# Reading the interface between a minibinder and a phytocyanin domain

The target is a phytocyanin domain-containing protein from Heliantheae, and the sequence shown may be just one domain of it.

Target sequence: MANKNLCIFILVATIVAQATWVRSEEFIVGDEKGWDLGIDYTCWLSGKEFHFNDALVFKFKPGKHNVAALPDQASLDSCALDKAIFSLRACGRNTIYLAEGENYLTSSIGDDCKKGLKLIVTAKGPRPEGSEN

Starting minibinder, 69 residues: DELDGFPYRPMWATPEDDPNRALGVVTARVDGRLHVLSQRFPRREVATPEDRIAAGRALARKLLRRIRQ

This is the structural model for those sequences.
Amino acid sequence: MANKNLCIFILVATIVAQATWVRSEEFIVGDEKGWDLGIDYTCWLSGKEFHFNDALVFKFKPGKHNVAALPDQASLDSCALDKAIFSLRACGRNTIYLAEGENYLTSSIGDDCKKGLKLIVTAKGPRPEGSEN
Amino acid sequence: DELDGFPYRPMWATPEDDPNRALGVVTARVDGRLHVLSQRFPRREVATPEDRIAAGRALARKLLRRIRQ
């Protein structure tokens, strides 16, 4: 009797322990300062480790900014917005799930990119199984 | 697997102006040319990292077949 109940309990606990999911973290870009001109994101990036499928949340005044992704450093440096992989609506909040490797992010609104509203985020591969940050 | 060696990169985005949709984008650089395929999804279909990975693989297969045509 007791050994049968213990075996059932162990099996259930083992199944639950084997239920692992791809983990992702959420980051508010610029924290309370949000996504805007004149902000130095170097400090915000410092001390953070980004992984594939982590979420970046961009908050801004509706109509003032958006988020656009560019394919490479050269296109970001030159603000070649015609090469954007995507450009989201300027609705006040955009969320980007990071690709592994370099993510070249800017705003395609007005002169934002040329005025320096840019963010480069390097993401590692998927977060380790069972890891918590 | 059809995607072995195919250098694709998936990226996902959710604009708040369409709370029921998500944007999935796959890119691949092949012979110096950047190829892009994007598709809108019901957000619930790509709500988890696992869902996004699986949907990203499906998009990558579509892109690969387009490149081969």

All structures and binding effects described here come from computation, and none has been measured.

The site centers on a target strand running through Arg93, Thr95 and Tyr97, whose backbone pairs with binder Glu16, Thr14 and Trp12. Beside it, target Ile85, Phe86 and Leu88 form a nonpolar patch covered by the binder's first and second strands. The binder's helix meets target Val22, Phe52 and Asn53, while target Asp72 and Arg89 form salt bridges with binder Arg29 and Asp17.

Each step makes one substitution in the running best, initially the starting binder, and is compared with that design.

## Step 1: R9Q

Binder Arg9, in the first strand, hydrogen-bonds to the backbone of target Glu100 and Glu102. What happens when glutamine takes its place?

Result: Predicted affinity decreases, and Arg9 stays. Gln9 only grazes target Ala99 and Glu100, and binder Met11 loses contact with Ala99. Arginine's reach and hydrogen-bond donors probably suit this loop's backbone better than a shorter, neutral amide does.

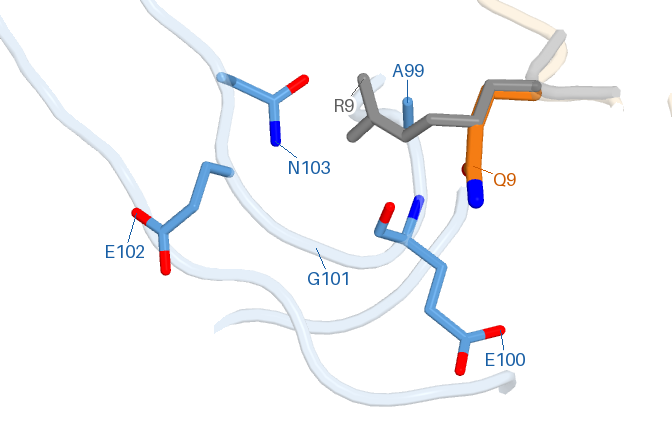
R9Q beside target Ala99 to Asn103, with the old side chain in gray, the new one in orange and target residues in blue. Each close-up shows one of several predicted models, with close polar atoms joined by dashes; a bond that most other predictions lack is treated as absent in the text.

## Step 2: M11D

Binder Met11, also in the first strand, rests against target Phe86, Ile96, Ala99 and Asn103. How does a short, charged aspartate fare here?

Result: Predicted affinity is about the same, and Met11 is kept. Asp11 makes only glancing contacts, but binder Ala13 picks up target Ile96. Binder Arg9 gains target Ala99 and trades its bond to Glu100 for one to Asn103. These neighbors may make up for the lost packing.

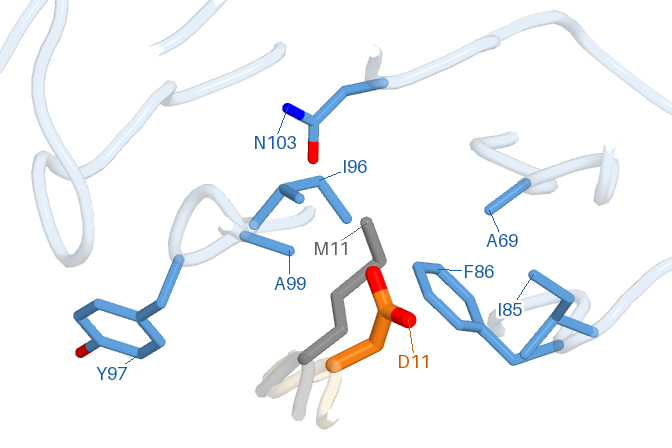
M11D among target residues including Phe86, Ile96, Ala99 and Asn103.

## Step 3: P15S

Binder Pro15 ends the first strand, lightly brushing target Leu88, Cys91, Arg93 and Asn94. What does serine do in this position?

Result: The substitution is computed to be favorable, and Ser15 joins the running best. It hydrogen-bonds to target Asn94, while binder Glu50 loses its packing against target Val22. The gain may come from adding a polar contact, from freeing the strand of proline's rigid ring, or both.

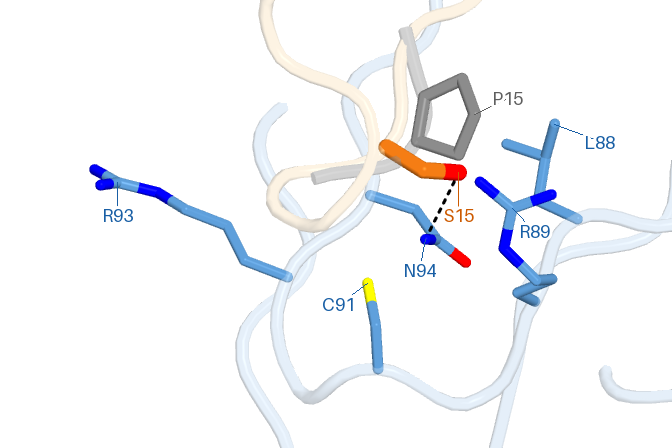
P15S with target Leu88, Arg89, Cys91, Arg93 and Asn94.

## Step 4: R52D

In the binder's helix, Arg52 hydrogen-bonds to target Asn53 and leans on Tyr97. What follows from reversing its charge with aspartate?

Result: The change is computed to be neutral, so Arg52 remains. Asp52 still bonds to Asn53 and now lies against it instead of Tyr97. An asparagine can both donate and accept hydrogen bonds, which may explain why either charge serves.

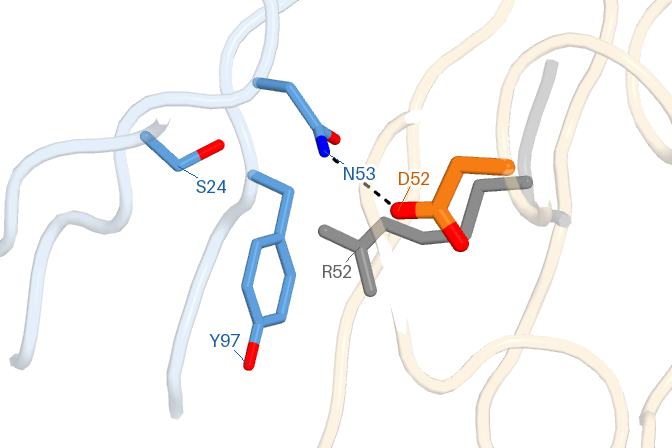
R52D near target Ser24, Asn53 and Tyr97.

## Step 5: R40S

Binder Arg40, in the third strand, sits close to another positive charge, target Arg89. How does the design respond to a small, uncharged serine?

Result: Predicted affinity hardly moves, and the substitution is not retained. Ser40 has no consistent target contact, and binder Glu50 regains its packing against target Val22. Any repulsion between the arginines was probably weak, perhaps screened by water.

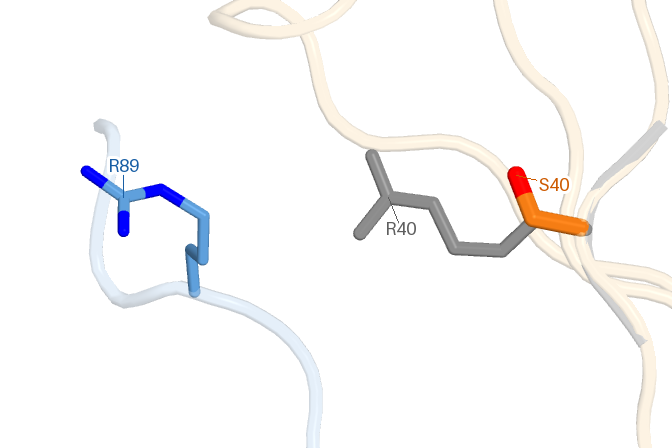
R40S and target Arg89.

## Step 6: L34R

Binder Leu34, in the third strand, touches target Pro71. What is the effect of putting arginine there?

Result: This is computed to be unfavorable, and Leu34 stays. Arg34 still reaches Pro71, but binder Thr27 loses target Ile85, and the salt bridge from binder Arg29 to target Asp72 disappears. A long, positive side chain may disturb these neighboring contacts even while preserving its own.

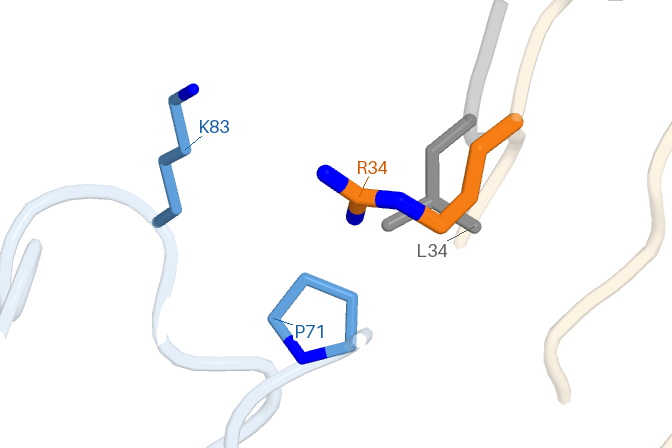
L34R with target Pro71 and Lys83.

## Step 7: P10R

In the running best, first-strand Pro10 makes only faint contact with target Phe52 and Ala99. How does arginine compare?

Result: Predicted affinity decreases, so the running best keeps Pro10. Arg10 makes fuller contact with Phe52, so the contacts do not explain the loss. One possibility is that a positive charge is costly beside this nonpolar ring and binder Arg9.

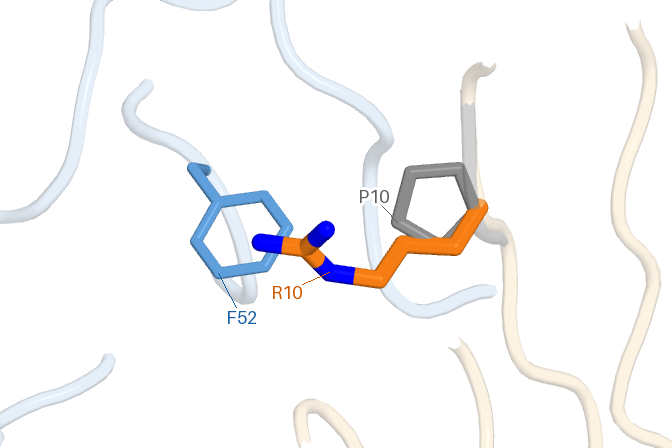
P10R beside target Phe52.

## Step 8: T14K

Binder Thr14, in the first strand, pairs with target Thr95 through a backbone hydrogen bond. What does lysine make of this position?

Result: Predicted affinity is essentially unchanged, and Thr14 remains. Lys14 preserves the backbone bond, lies along target Thr95 and Tyr97, and hydrogen-bonds to Tyr97. The cost of holding a flexible side chain still may cancel the value of these additions.

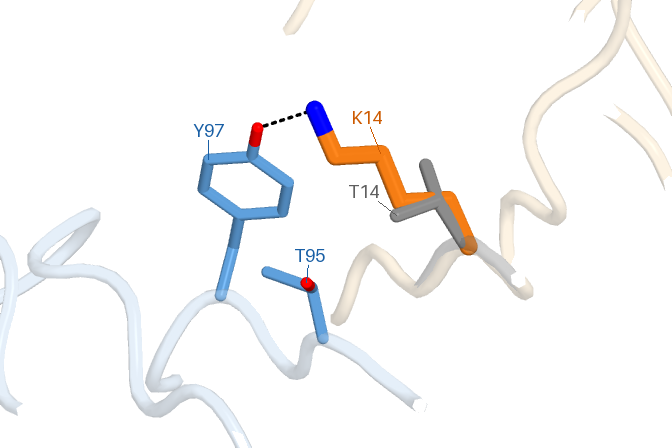
T14K alongside target Thr95 and Tyr97.

## Step 9: R52N

Helix residue Arg52 of the binder still contacts target Asn53 and Tyr97. What happens with a neutral asparagine?

Result: There is no clear change in predicted affinity, and Arg52 is kept. Like aspartate, Asn52 hydrogen-bonds to Asn53 and rests against it. Positive, negative and neutral residues fare alike here, suggesting that charge matters little when that bond is available.

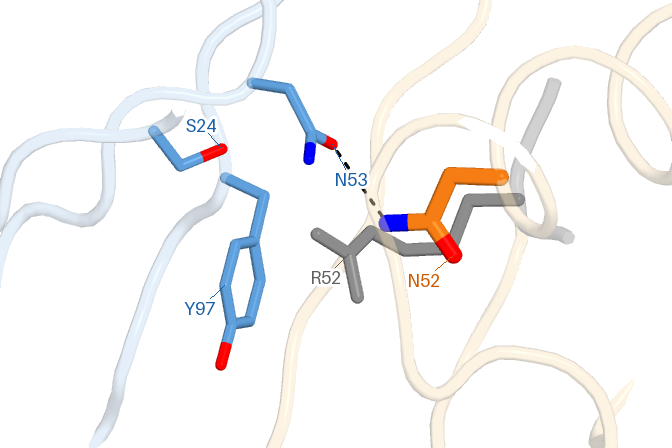
R52N near target Ser24, Asn53 and Tyr97.

## Step 10: W12F

Binder Trp12, midway along the first strand, meets target Tyr97 through both packing and a backbone hydrogen bond. What comes of the smaller ring of phenylalanine?

Result: Predicted affinity increases, and Phe12 is carried forward with Ser15. Both interactions with Tyr97 persist. In the binder's helix, Pro49 gains a backbone hydrogen bond to target Asn53, Arg52 settles against Asn53, and Glu50 again packs against target Val22. Binder Met11 loses target Asn103. The smaller ring plausibly lets the helix sit closer to the target.

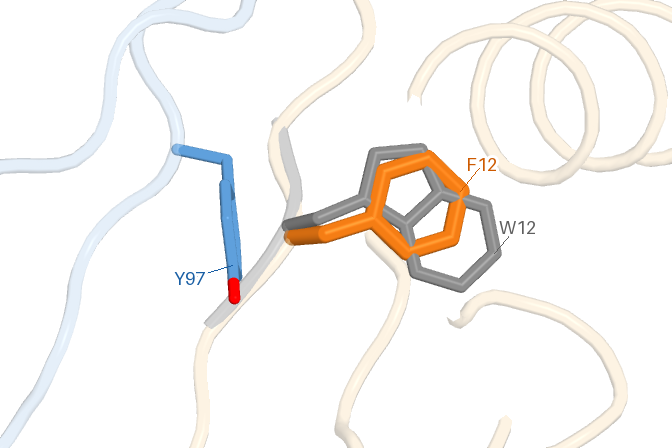
W12F beside target Tyr97.

## Step 11: I53L

Binder Ile53, in the helix, contacts target Val22 and Phe52. How does its isomer leucine fare?

Result: The exchange is computed to be neutral, leaving Ile53 in place. Leu53 keeps Phe52 but gives up Val22. A nonpolar side chain against Phe52 may be sufficient, with other helix residues still covering Val22.

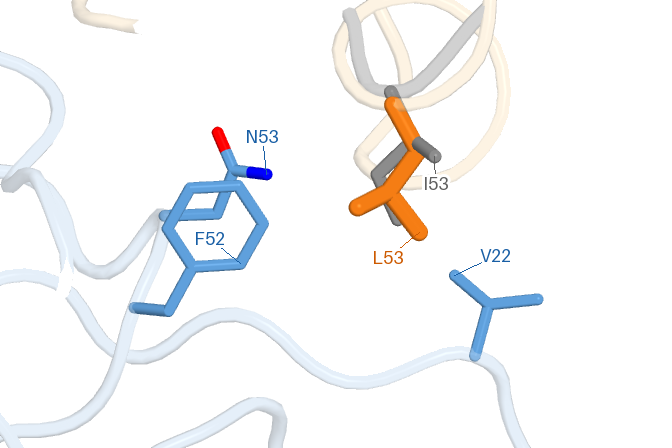
I53L with target Val22, Phe52 and Asn53.

## Step 12: S15E

Binder Ser15 hydrogen-bonds to target Asn94 from the end of the first strand. What does a longer, negative glutamate do?

Result: Predicted affinity holds about level, and Ser15 stays. Glu15 gives up Asn94, lies against target Leu88 and Arg89, and forms a salt bridge with Arg89 and a hydrogen bond to its backbone. Either these contacts substitute for serine's bond, or the main benefit at this position is the absence of proline.

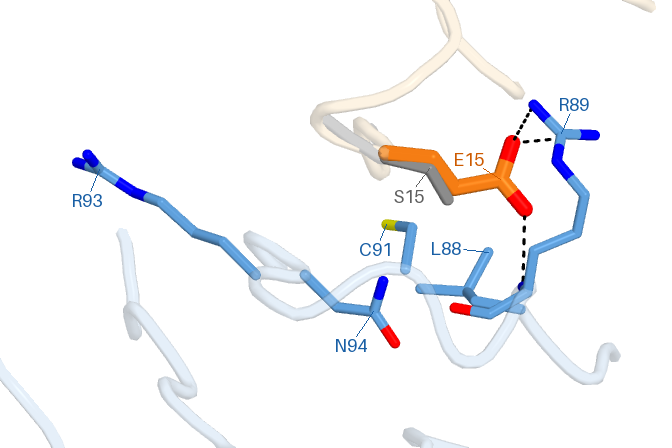
S15E among target Leu88, Arg89, Cys91, Arg93 and Asn94.

## Step 13: A13P

Binder Ala13, within the first strand, nestles against target Phe86 and Leu88. What is the effect of proline here?

Result: Proline is computed to be unfavorable, and Ala13 remains. Pro13 keeps both contacts, and binder Met11 gains target Ile85. However, binder Phe12 loses its backbone bond and packing with target Tyr97, and binder Leu23 loses target Phe86. Proline's restricted backbone probably distorts the strand where it pairs with the target.

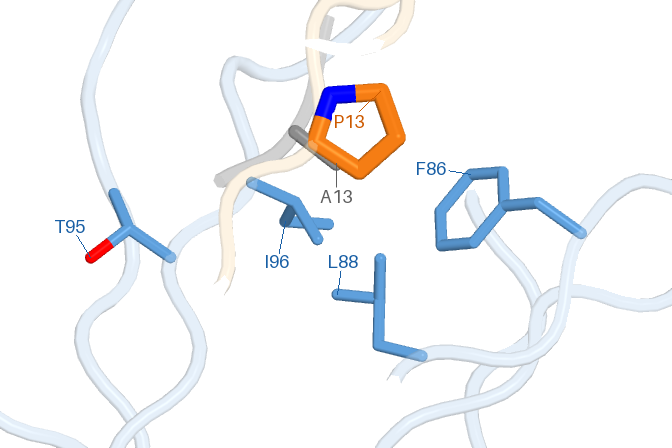
A13P with target Phe86, Leu88, Thr95 and Ile96.

## Step 14: L34F

Binder Leu34 rests on target Pro71 from the third strand. How does the design respond to phenylalanine?

Result: Predicted affinity is much the same, so Leu34 is retained. Phe34 touches Pro71 and also reaches target Ile85, without costing its neighbors any contacts. Set beside L34R, this suggests that the position accepts nonpolar bulk more readily than a long, charged side chain.

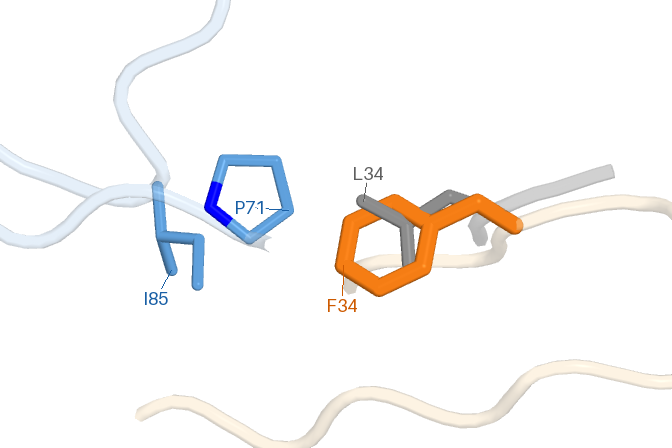
L34F near target Pro71 and Ile85.

## Step 15: P10H

First-strand Pro10 now lies against target Phe52 in the running best. What happens when it becomes histidine?

Result: The substitution is computed to be neutral and is not carried forward. His10 maintains the Phe52 contact. Proline itself therefore seems dispensable, and the loss with P10R may reflect arginine's charge or length, although that step preceded W12F.

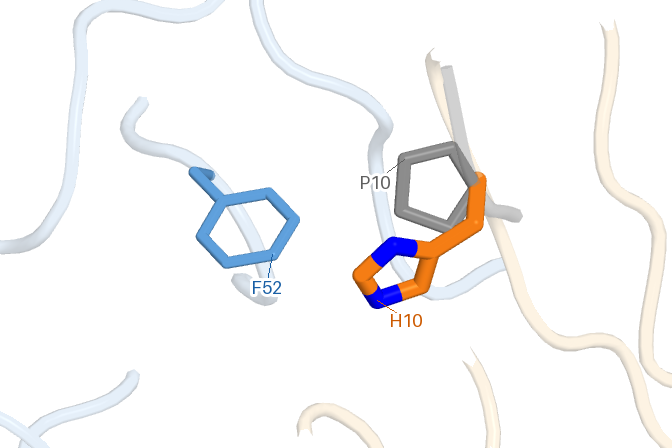
P10H beside target Phe52.

## Step 16: D17Y

Binder Asp17, in the loop after the first strand, touches target Arg89 and Cys91 and forms a salt bridge with Arg89. How does tyrosine compare?

Result: Predicted affinity shows little change, and Asp17 stays. Tyr17 touches both residues, but the salt bridge is gone, as is the bond from binder Ser15 to target Asn94. The ring's packing may compensate, or those polar contacts may contribute only modestly.

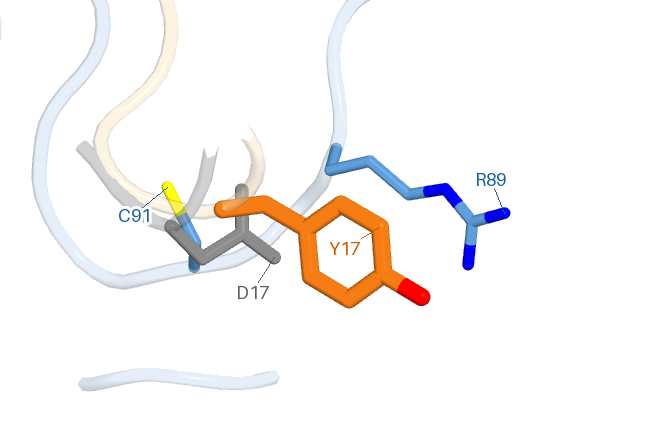
D17Y with target Arg89 and Cys91.

## The design with P15S and W12F

The overall best carries P15S and W12F. Its predicted affinity is far higher than that of the starting binder, and its interface is modelled with confidence.

Final sequence: DELDGFPYRPMFATSEDDPNRALGVVTARVDGRLHVLSQRFPRREVATPEDRIAAGRALARKLLRRIRQ

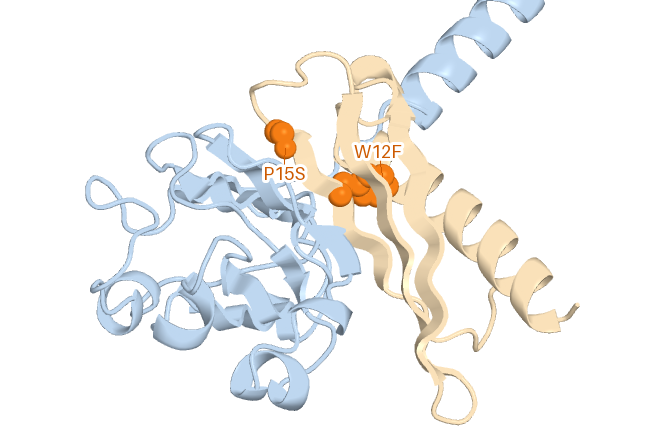
The whole final complex, with the target in pale blue, the binder in pale orange and the side chains from P15S and W12F as orange spheres.

## What does this target want from a binder?

The predictions favor an undistorted binder strand whose backbone, at positions 12 and 14 and the adjoining loop position 16, pairs with target Tyr97, Thr95 and Arg93. Phenylalanine is preferred to tryptophan at 12, and alanine to proline at 13. At 15, serine is preferred to proline, with glutamate doing about as well. Arginine at 9 reaches the backbone of target Glu100 and Glu102 as glutamine does not.

Around this strand, binder Met11, Ala13, Leu23, Val25 and Thr27 cover the target's nonpolar patch at Phe86, although position 11 tolerates aspartate and the last three are untested. In the helix, the modelled designs accept hydrogen-bonding residues of any charge at 52, facing target Asn53, and isoleucine or leucine at 53, facing target Phe52. Binder position 34 suits a nonpolar side chain against target Pro71.

The predictions argue against proline at binder positions 13 and 15, glutamine at 9, and arginine at 10 or 34. Extra contacts alone, as with Lys14 or Phe34, bring no clear predicted gain, so a side chain is best judged together with its effect on the strand pairing and on its neighbors.